The surface covered by the binder in this design run was a patch of beta strands and neighboring loops on a PilZ domain-containing protein from an Omnitrophica bacterium. The binder was an antibody Fv, made of the variable domains VH and VL. Every structure described here was computed, and every outcome came from a predicted interface score, not a measured affinity.

The target sequence, possibly one domain of the protein: MTNPENLRQHVRLQARVRIEFKLVGSSAAIKGMNYREAFTRDISAGGVFIELLDTHLTQQRESVVDDFLLFKSQIDMQISLPVRDKPIHAIGKAVWIEKEVPGREYRHGIAISFTEIDQADRQAIDQYVLSKI

The starting design: VH: DVQLQESGPSLVKPSQTLSLTCSVTGDSVTSDRSSWIRKFPGNRLEYMGYVFPSGTTDYNPSLKSRISITRDTSKNQYYLDLNSVTTEDTATYYCANRYGDYWGQGTLVTVSA VL: DIVLTQSPATLSVTPGNSVSLSCRASQSVYGDLHWYQQKSHESPRLLIKFAKRRESGIPSRFSGSGSGTDFTLSINSVETEDFGMYFCQQSWGNPTTFGGGTKLEIK

The predicted pose of the binder on its target:
């Protein structure tokens, strides 16, 4: 179960970190989906906010995987911290979606809360974040 | 500056295992996904699979029972093993990184008695 | 598997003229469609990724368009170095698949 307090209990760093992700769930629209690349706007031990700068999910307003499918799906992630050779595997859920806003330069963003992550990996993210503040 | 080069046998007998090596220079095998692609006679390309830096693999379902992609980070190499080959596995085999930003030059493997 | 159908199979063109190559997918691949060039006895070279993003070092005469199921690679004012095979590839679904190719040849 996602706990809103998990998102607020961890120090957050504005950093561009590589993530490869895919949506996982029962919908035919995402069945067999490959991993795709994204980058964080910010990261914490509790979750990430990723920017969708590619056309994967935001290609055209009416042709993109809709918000309901995104919120129903799990998000399988490989998170590549710059200080580590081995990426961190995490499962998350979308908590919030930031849509394109007039005057903003990015298209869409997804706030993701981690629902499954090894404690050692969560600690590694927290240590990375704290080392950069 | 990233370069990939395939190596291995050019001739393999049916029912044996085809084993190829991709040697990577200019980058680490752990910095991105490592993939194998083959081109059959007649210009048909087939994506065989890849391994992520984490060790997670994702194979073409048609090959899943026969394929293994592994790596050796100390040698900066990754490998293809394709078991139980037939003449239908005759192809030019390429290693490639990422989304195919860089490809090796390819190596022709013939499966023949 | 997601089938990519490229047309025409062969396209003959006089250098200086413009051409368009078609790739159609059997189901939506959204924007996850990539274009490669392969010249005789060479490895494939990535030209365009995510339907429209030209790779670094690729001449501006190459451009990509389309989304969903219908995609086009355009070459404005074909040069002699452009002759060869062109492949589309989708990365939305597993397995990743390629089209059958279009051969671009001198008229």
């Amino acid at each position: 179960m996602t706990n809103p307090e998990n998102l607020r209990q961890h120090v957050r760093l504005q950093a561009r970190v590589r993530i490869e992700f895919k949506l996982v769930g029962s919908s035919a629209a995402i069945k067999g989906m490959n991993y795709r690349e994204a980058f964080t706007r910010d990261i914490s031990a509790g979750g990430v906010f990723i920017e969708l700068l590619d056309t994967h999910l935001t290609q055209q307003r009416e042709s993109v995987v809709d918000d309901f499918l995104l919120f129903k799906s799990q998000i399988d992630m490989q998170i590549s911290l710059p200080v580590r050779d081995k990426p961190i595997h995490a499962i998350g859920k979308a908590v919030w979606i930031e849509k394109e806003v007039p005057g903003r330069e990015y298209r869409h963003g997804i706030a993701i809360s981690f629902t499954e992550i090894d404690q050692a990996d969560r600690q590694a993210i927290d240590q990375y974040v704290l080392s950069k503040i | 500056d990233v370069q990939l080069q395939e190596s291995g046998p050019s001739l393999v007998k049916p029912s044996q295992t085809l084993s190829l090596t991709c040697s990577v220079t200019g980058d680490s095998v752990t910095s991105d996904r490592s993939s194998w692609i083959r081109k059959f006679p007649g210009n048909r390309l087939e994506y065989m699979g890849y391994v992520f830096p984490s060790g997670t693999t994702d194979y073409n379902p048609s090959l899943k029972s026969r394929i293994s992609i592994t790596r050796d980070t100390s040698k900066n190499q990754y490998y293809l093993d394709l078991n139980s080959v037939t003449t239908e596995d005759t192809a030019t085999y390429y290693c490639a990184n990422r989304y195919g930003d860089y490809w090796g030059q390819g190596t022709l493997v013939t499966v023949s008695a | 598997d997601i089938v990519l159908t490229q047309s025409p199979a062969t396209l003959s063109v006089t250098p200086g003229n413009s051409v368009s190559l078609s790739c159609r997918a059997s189901q939506s691949v959204y924007g996850d469609l990539h274009w490669y060039q392969q010249k005789s006895h060479e490895s494939p070279r990535l030209l365009i990724k995510f339907a429209k993003r030209r790779e670094s070092g690729i001449p501006s005469r190459f451009s990509g368009s389309g989304s969903g199921t219908d995609f086009t690679l355009s070459i404005n004012s074909v040069e002699t170095e452009d002759f060869g095979m062109y492949f589309c590839q989708q990365s939305w679904g597993n397995p990743t698949t390629f089209g059958g190719g279009t051969k671009l040849e001198i008229k």

A script applied each step's replacements to the incumbent, the best design so far. Binder residues carry a VH or VL label, and unlabeled residues belong to the target. Numbering is sequential along each chain and follows no antibody scheme.

Step 1, VH p.Phe52Trp, enlarged an aromatic side chain in CDR-H2. The starting design could not be placed reliably on the target, so none of its residues had known partners. The variant scored below the incumbent. Its own placement was also uncertain, leaving no contacts to explain why.

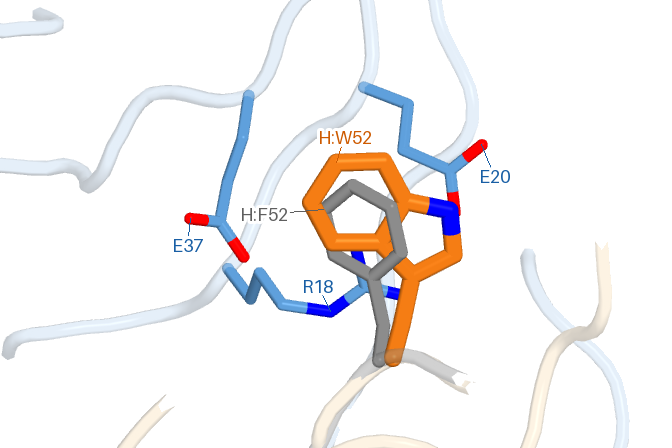
VH p.Phe52Trp, with the old binder overlaid on the new pose, the old side chain in gray, the new one in orange, and target Arg18, Glu20 and Glu37 in blue. In every panel, a dashed line is a polar contact in that particular model; some don't hold up in repeat predictions, and the text doesn't count them.

Step 2 was VH p.Asp32Arg/p.Arg33His/p.Tyr50Met, which rearranged the charges of CDR-H1 and removed a ring from CDR-H2. The predicted effect was negative. No dependable binding mode emerged, and the blame could not be divided among the three.

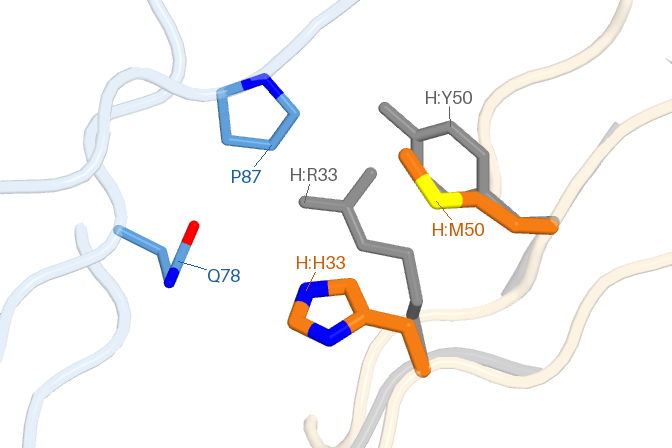
VH p.Arg33His/p.Tyr50Met near target Gln78 and Pro87, with the old binder overlaid on the new pose.

In step 3, VL p.Phe50Tyr/p.Ser91Gly/p.Asn94Lys added a hydroxyl to CDR-L2 and gave CDR-L3 more flexibility and a positive charge. The combination was computed to be unfavorable, and the interface stayed unresolved.

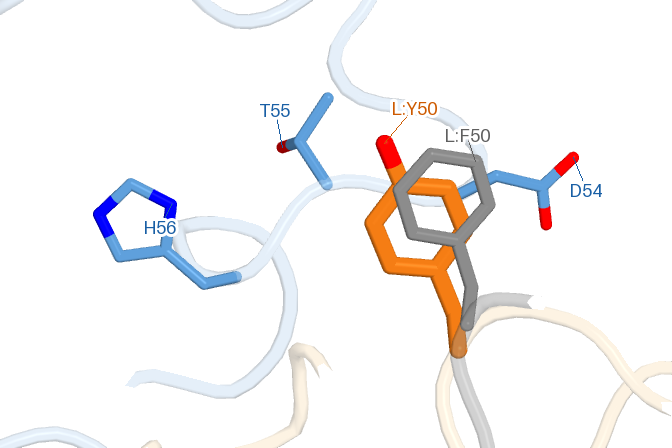
VL p.Phe50Tyr with target Asp54, Thr55 and His56.

Step 4, VL p.Asn94Ser, exchanged one small polar CDR-L3 residue for another. It scored about level with the incumbent and was not kept. Where the antibody sat remained unclear.

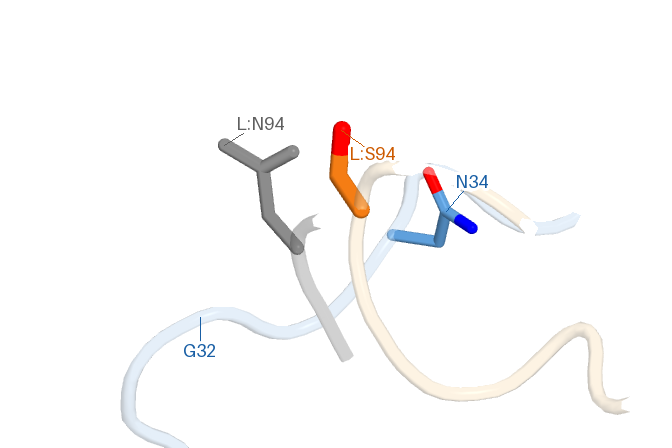
VL p.Asn94Ser with target Gly32 and Asn34.

Step 5 put a short, branched hydrophobic residue in place of a long, charged one in CDR-L2: VL p.Arg53Val. The predicted effect was negative, with no trustworthy geometry to suggest a cause.

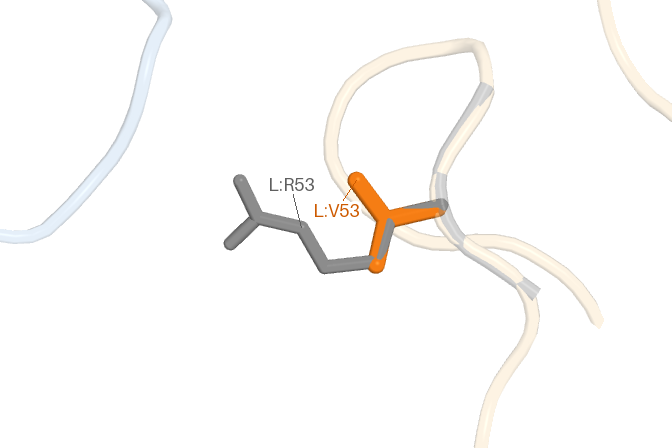
VL p.Arg53Val, with the old binder overlaid on the new pose and no target residue near enough to draw.

With VL p.Gly31His, step 6 gave a side chain to a CDR-L1 position that had none. This scored below the incumbent. Losing glycine can restrict a loop's backbone, but the model was too uncertain to confirm that here.

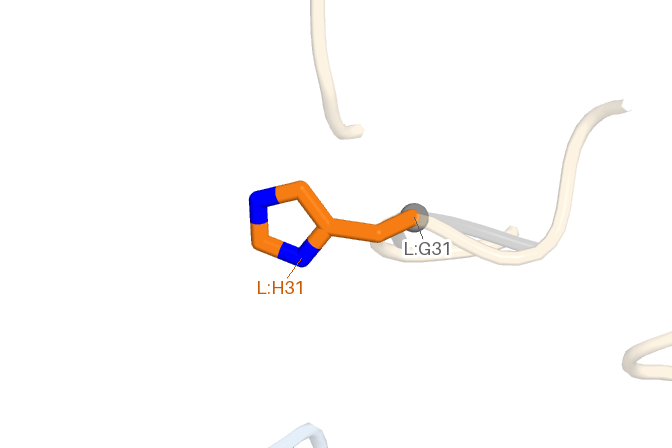
VL p.Gly31His, with the old binder superimposed on the new pose and no target residue within drawing range.

Step 7, VH p.Phe52Thr, traded the CDR-H2 ring for a small polar side chain. It was computed to be unfavorable and offered no reliable contacts to interpret.

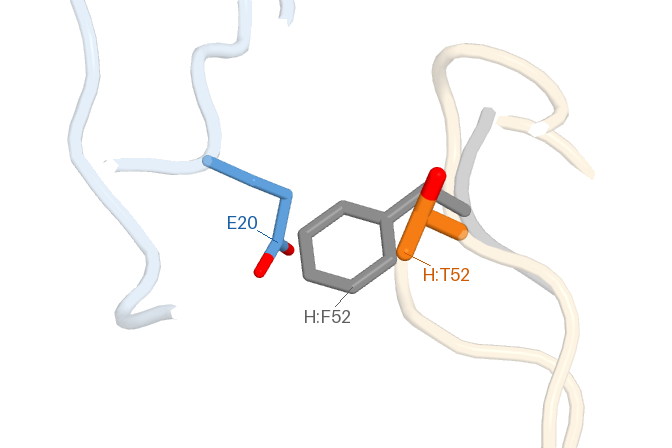
VH p.Phe52Thr near target Glu20, with the old binder overlaid on the new pose.

Step 8 brought a flexible, positively charged residue to an aromatic position in CDR-H3, as VH p.Tyr99Lys. The variant scored below the starting design, which remained the incumbent. Its docking was too doubtful to supply a reason.

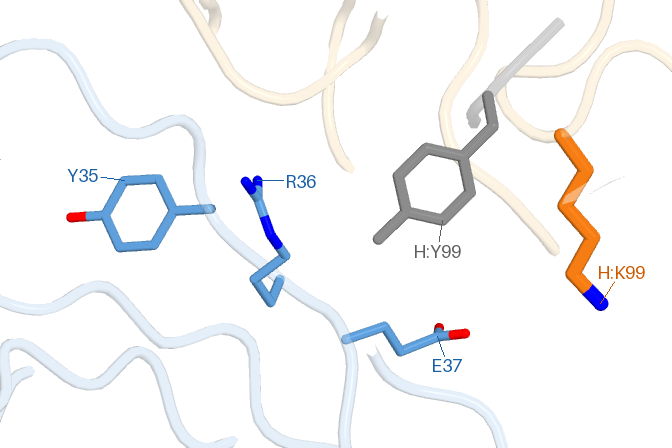
VH p.Tyr99Lys with target Tyr35, Arg36 and Glu37.

Step 9, VH p.Phe52Leu/VH p.Arg98Gly/VL p.Thr96Asp, altered CDR-H2, CDR-H3 and CDR-L3, all at positions without established partners. The predicted effect was strongly positive, and all three replacements were carried forward. The antibody now had a credible pose: VH Leu52 rested against Glu20 and Tyr35, VL Asp96 hydrogen-bonded to Asn34, and VH Gly98 made no consistent target contact. A carboxylate is a good acceptor for an asparagine amide, and removing the bulky arginine may have let the loops settle. No variant isolated any of the three, so the credit belonged to the set.

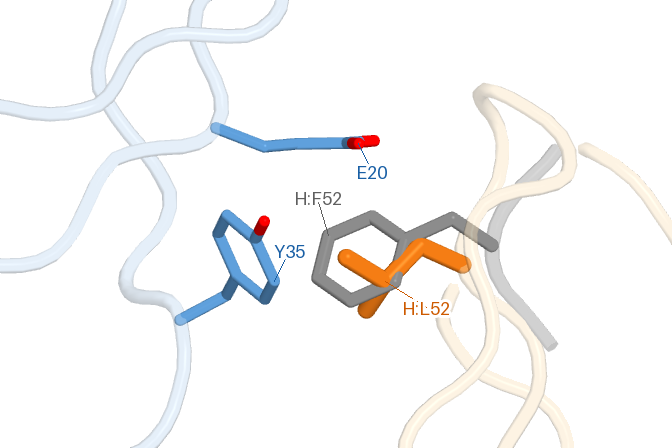
VH p.Phe52Leu near target Glu20 and Tyr35, with the old binder overlaid on the new pose.

Step 10, VH p.Leu52Tyr, changed the leucine lying against Glu20 and Tyr35. It scored above the incumbent and took its place. The tyrosine kept both partners, although hydrogen bonds were lost from VH Arg33 to the Tyr35 backbone and from VH Tyr50 to Asn34. A broad ring plausibly covered Tyr35 and the aliphatic stem of Glu20 well enough to outweigh those losses.

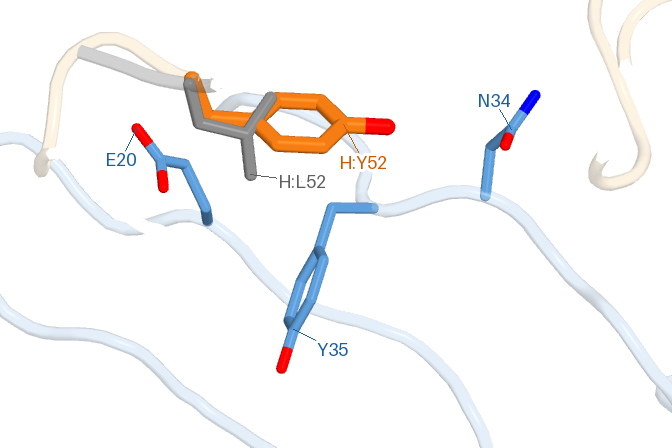
VH p.Leu52Tyr with target Glu20, Asn34 and Tyr35.

In step 11, VH p.Tyr52Asn substituted a short amide for that ring beside Glu20 and Tyr35. This was computed to be highly unfavorable, so the tyrosine stayed. The asparagine still met Glu20 but no longer packed against Tyr35. Elsewhere, VH Arg33 and VH Tyr50 gained hydrogen bonds to the Tyr35 backbone, and VL Phe50 picked up contact with Thr55. Covering Tyr35 from this position apparently mattered more than those additions.

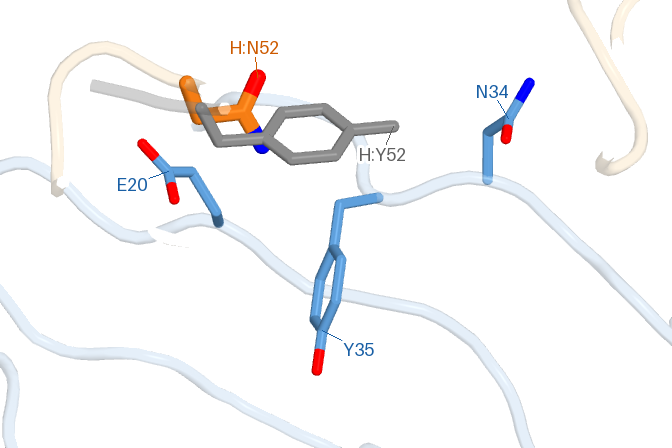
VH p.Tyr52Asn with target Glu20, Asn34 and Tyr35.

Step 12 was VL p.Gly93Phe, at a CDR-L3 glycine that only grazed Gly32, Met33 and Asn34. The predicted effect was positive, making this the new incumbent. The phenylalanine lay against Ala29 and Lys31 while its backbone hydrogen-bonded to Asn34, and VL Gln27 gained a hydrogen bond to the Ala28 backbone. The ring probably filled space that glycine had left open along this target loop, where alanine and the hydrocarbon part of lysine both offered nonpolar surface.

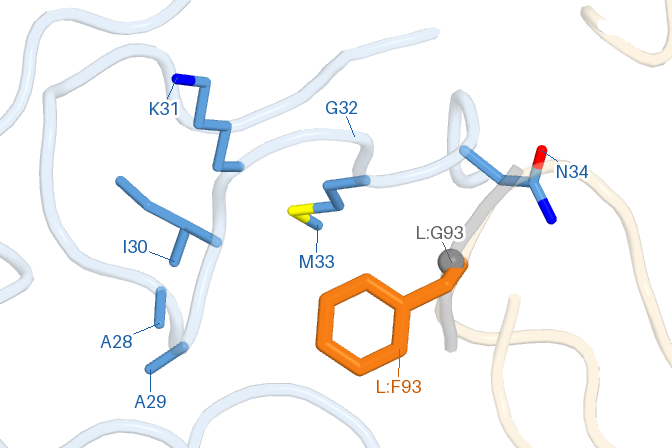
VL p.Gly93Phe with the target loop from Ala28 through Asn34.

Step 13 combined VH p.Tyr52Phe/VL p.Ser91Glu/VL p.Asp96Val. Beforehand, the tyrosine sat against Glu20 and Tyr35, while the serine's backbone and the aspartate both hydrogen-bonded to Asn34. The result scored far below the incumbent and was dropped. VH Phe52 retained the packing, and the VL Glu91 backbone bonded to Asn34 and Arg36, but VL Val96 hardly reached Asn34. The VL Asn94 backbone gained a bond to Asn34, and the VH Ser54 backbone lost one to Glu20. Valine's inability to replace the aspartate's hydrogen bond was a likely cost, though the added glutamate or the missing tyrosine hydroxyl could also have contributed.

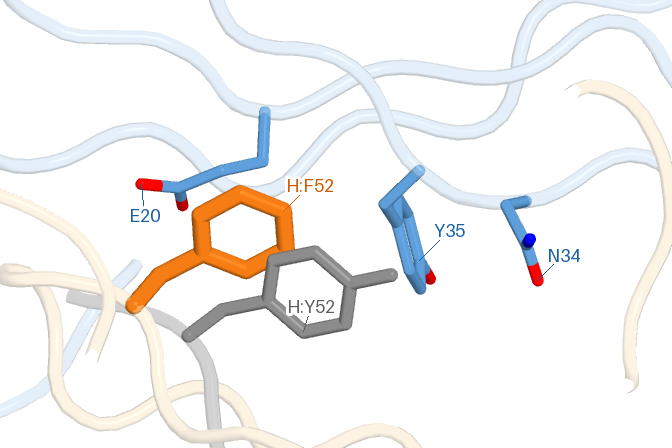
VH p.Tyr52Phe with target Glu20, Asn34 and Tyr35.

Step 14, VL p.Tyr30Arg/p.Trp92Phe/p.Phe93Ser, changed three aromatic residues. The tyrosine had leaned on Val64 and Val65, and the phenylalanine on Ala29 and Lys31. The tryptophan had contacted Met33 and Val65 and hydrogen-bonded to the Ala29 backbone. The predicted effect was roughly neutral, and the incumbent stayed.

VL Arg30 merely brushed Ala29, Glu62, Val64, Asp66 and Leu69. VL Phe92 kept the Met33 contact and a main-chain bond with Asn34, while VL Ser93 hydrogen-bonded to the backbones of Lys31 and Gly32. Bonds also appeared from VH Tyr52 to the Tyr35 backbone and from the VL Asn94 backbone to Asn34. These polar contacts may have offset the lost packing.

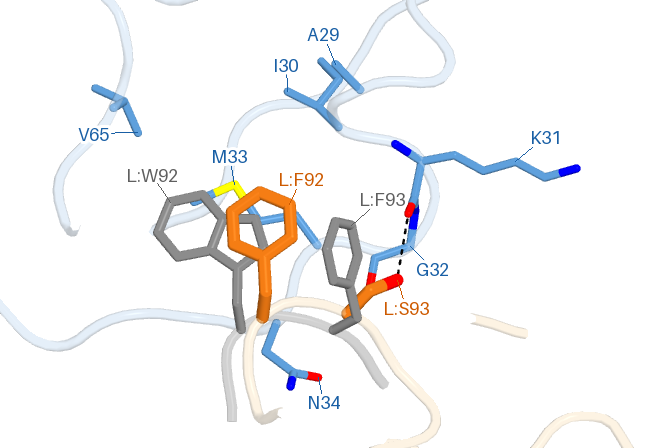
VL p.Trp92Phe/p.Phe93Ser with target Ala29 through Asn34 and Val65.

The best design overall was the one from step 12: VH: DVQLQESGPSLVKPSQTLSLTCSVTGDSVTSDRSSWIRKFPGNRLEYMGYVYPSGTTDYNPSLKSRISITRDTSKNQYYLDLNSVTTEDTATYYCANGYGDYWGQGTLVTVSA VL: DIVLTQSPATLSVTPGNSVSLSCRASQSVYGDLHWYQQKSHESPRLLIKFAKRRESGIPSRFSGSGSGTDFTLSINSVETEDFGMYFCQQSWFNPDTFGGGTKLEIK

It carried VH p.Phe52Tyr/p.Arg98Gly and VL p.Gly93Phe/p.Thr96Asp. It scored far above the start, although its interface was predicted with only moderate confidence.

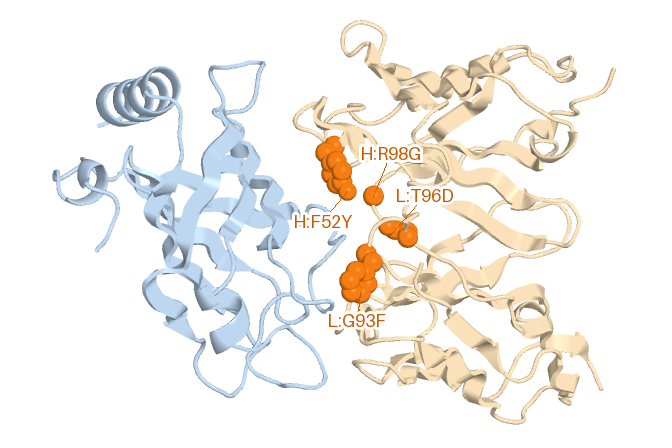
The final complex, with the target in pale blue, the binder in pale orange, and side chains that differ from the start as orange spheres.

The predictions favored a binder that held the target loop around Asn34 with CDR-L3 and covered Glu20 and Tyr35 with CDR-H2. Asn34 was the polar hub, bonded by VL Asp96 and the backbones of VL Ser91, VL Trp92 and VL Phe93. In CDR-H2, VH Tyr52 was supported by VH Pro53 against Arg18, VH Ser54 bonding to Glu20, and VH Thr56 against Tyr35. VL Asp32 formed a salt bridge with Arg36, VL Phe50 met His56, and VL Tyr30 covered Val64 and Val65.

In this pose, the preferred side chain at VH 52 was one large enough to span Glu20 and Tyr35, with tyrosine ahead of leucine and far ahead of asparagine. At VL 93, phenylalanine was favored over glycine, though serine was tolerated alongside other replacements. An acceptor at VL 96 and glycine at VH 98 were supported only as part of a group. The predictions argued against a short polar residue at VH 52 and, less certainly, against a nonpolar residue at VL 96 facing Asn34.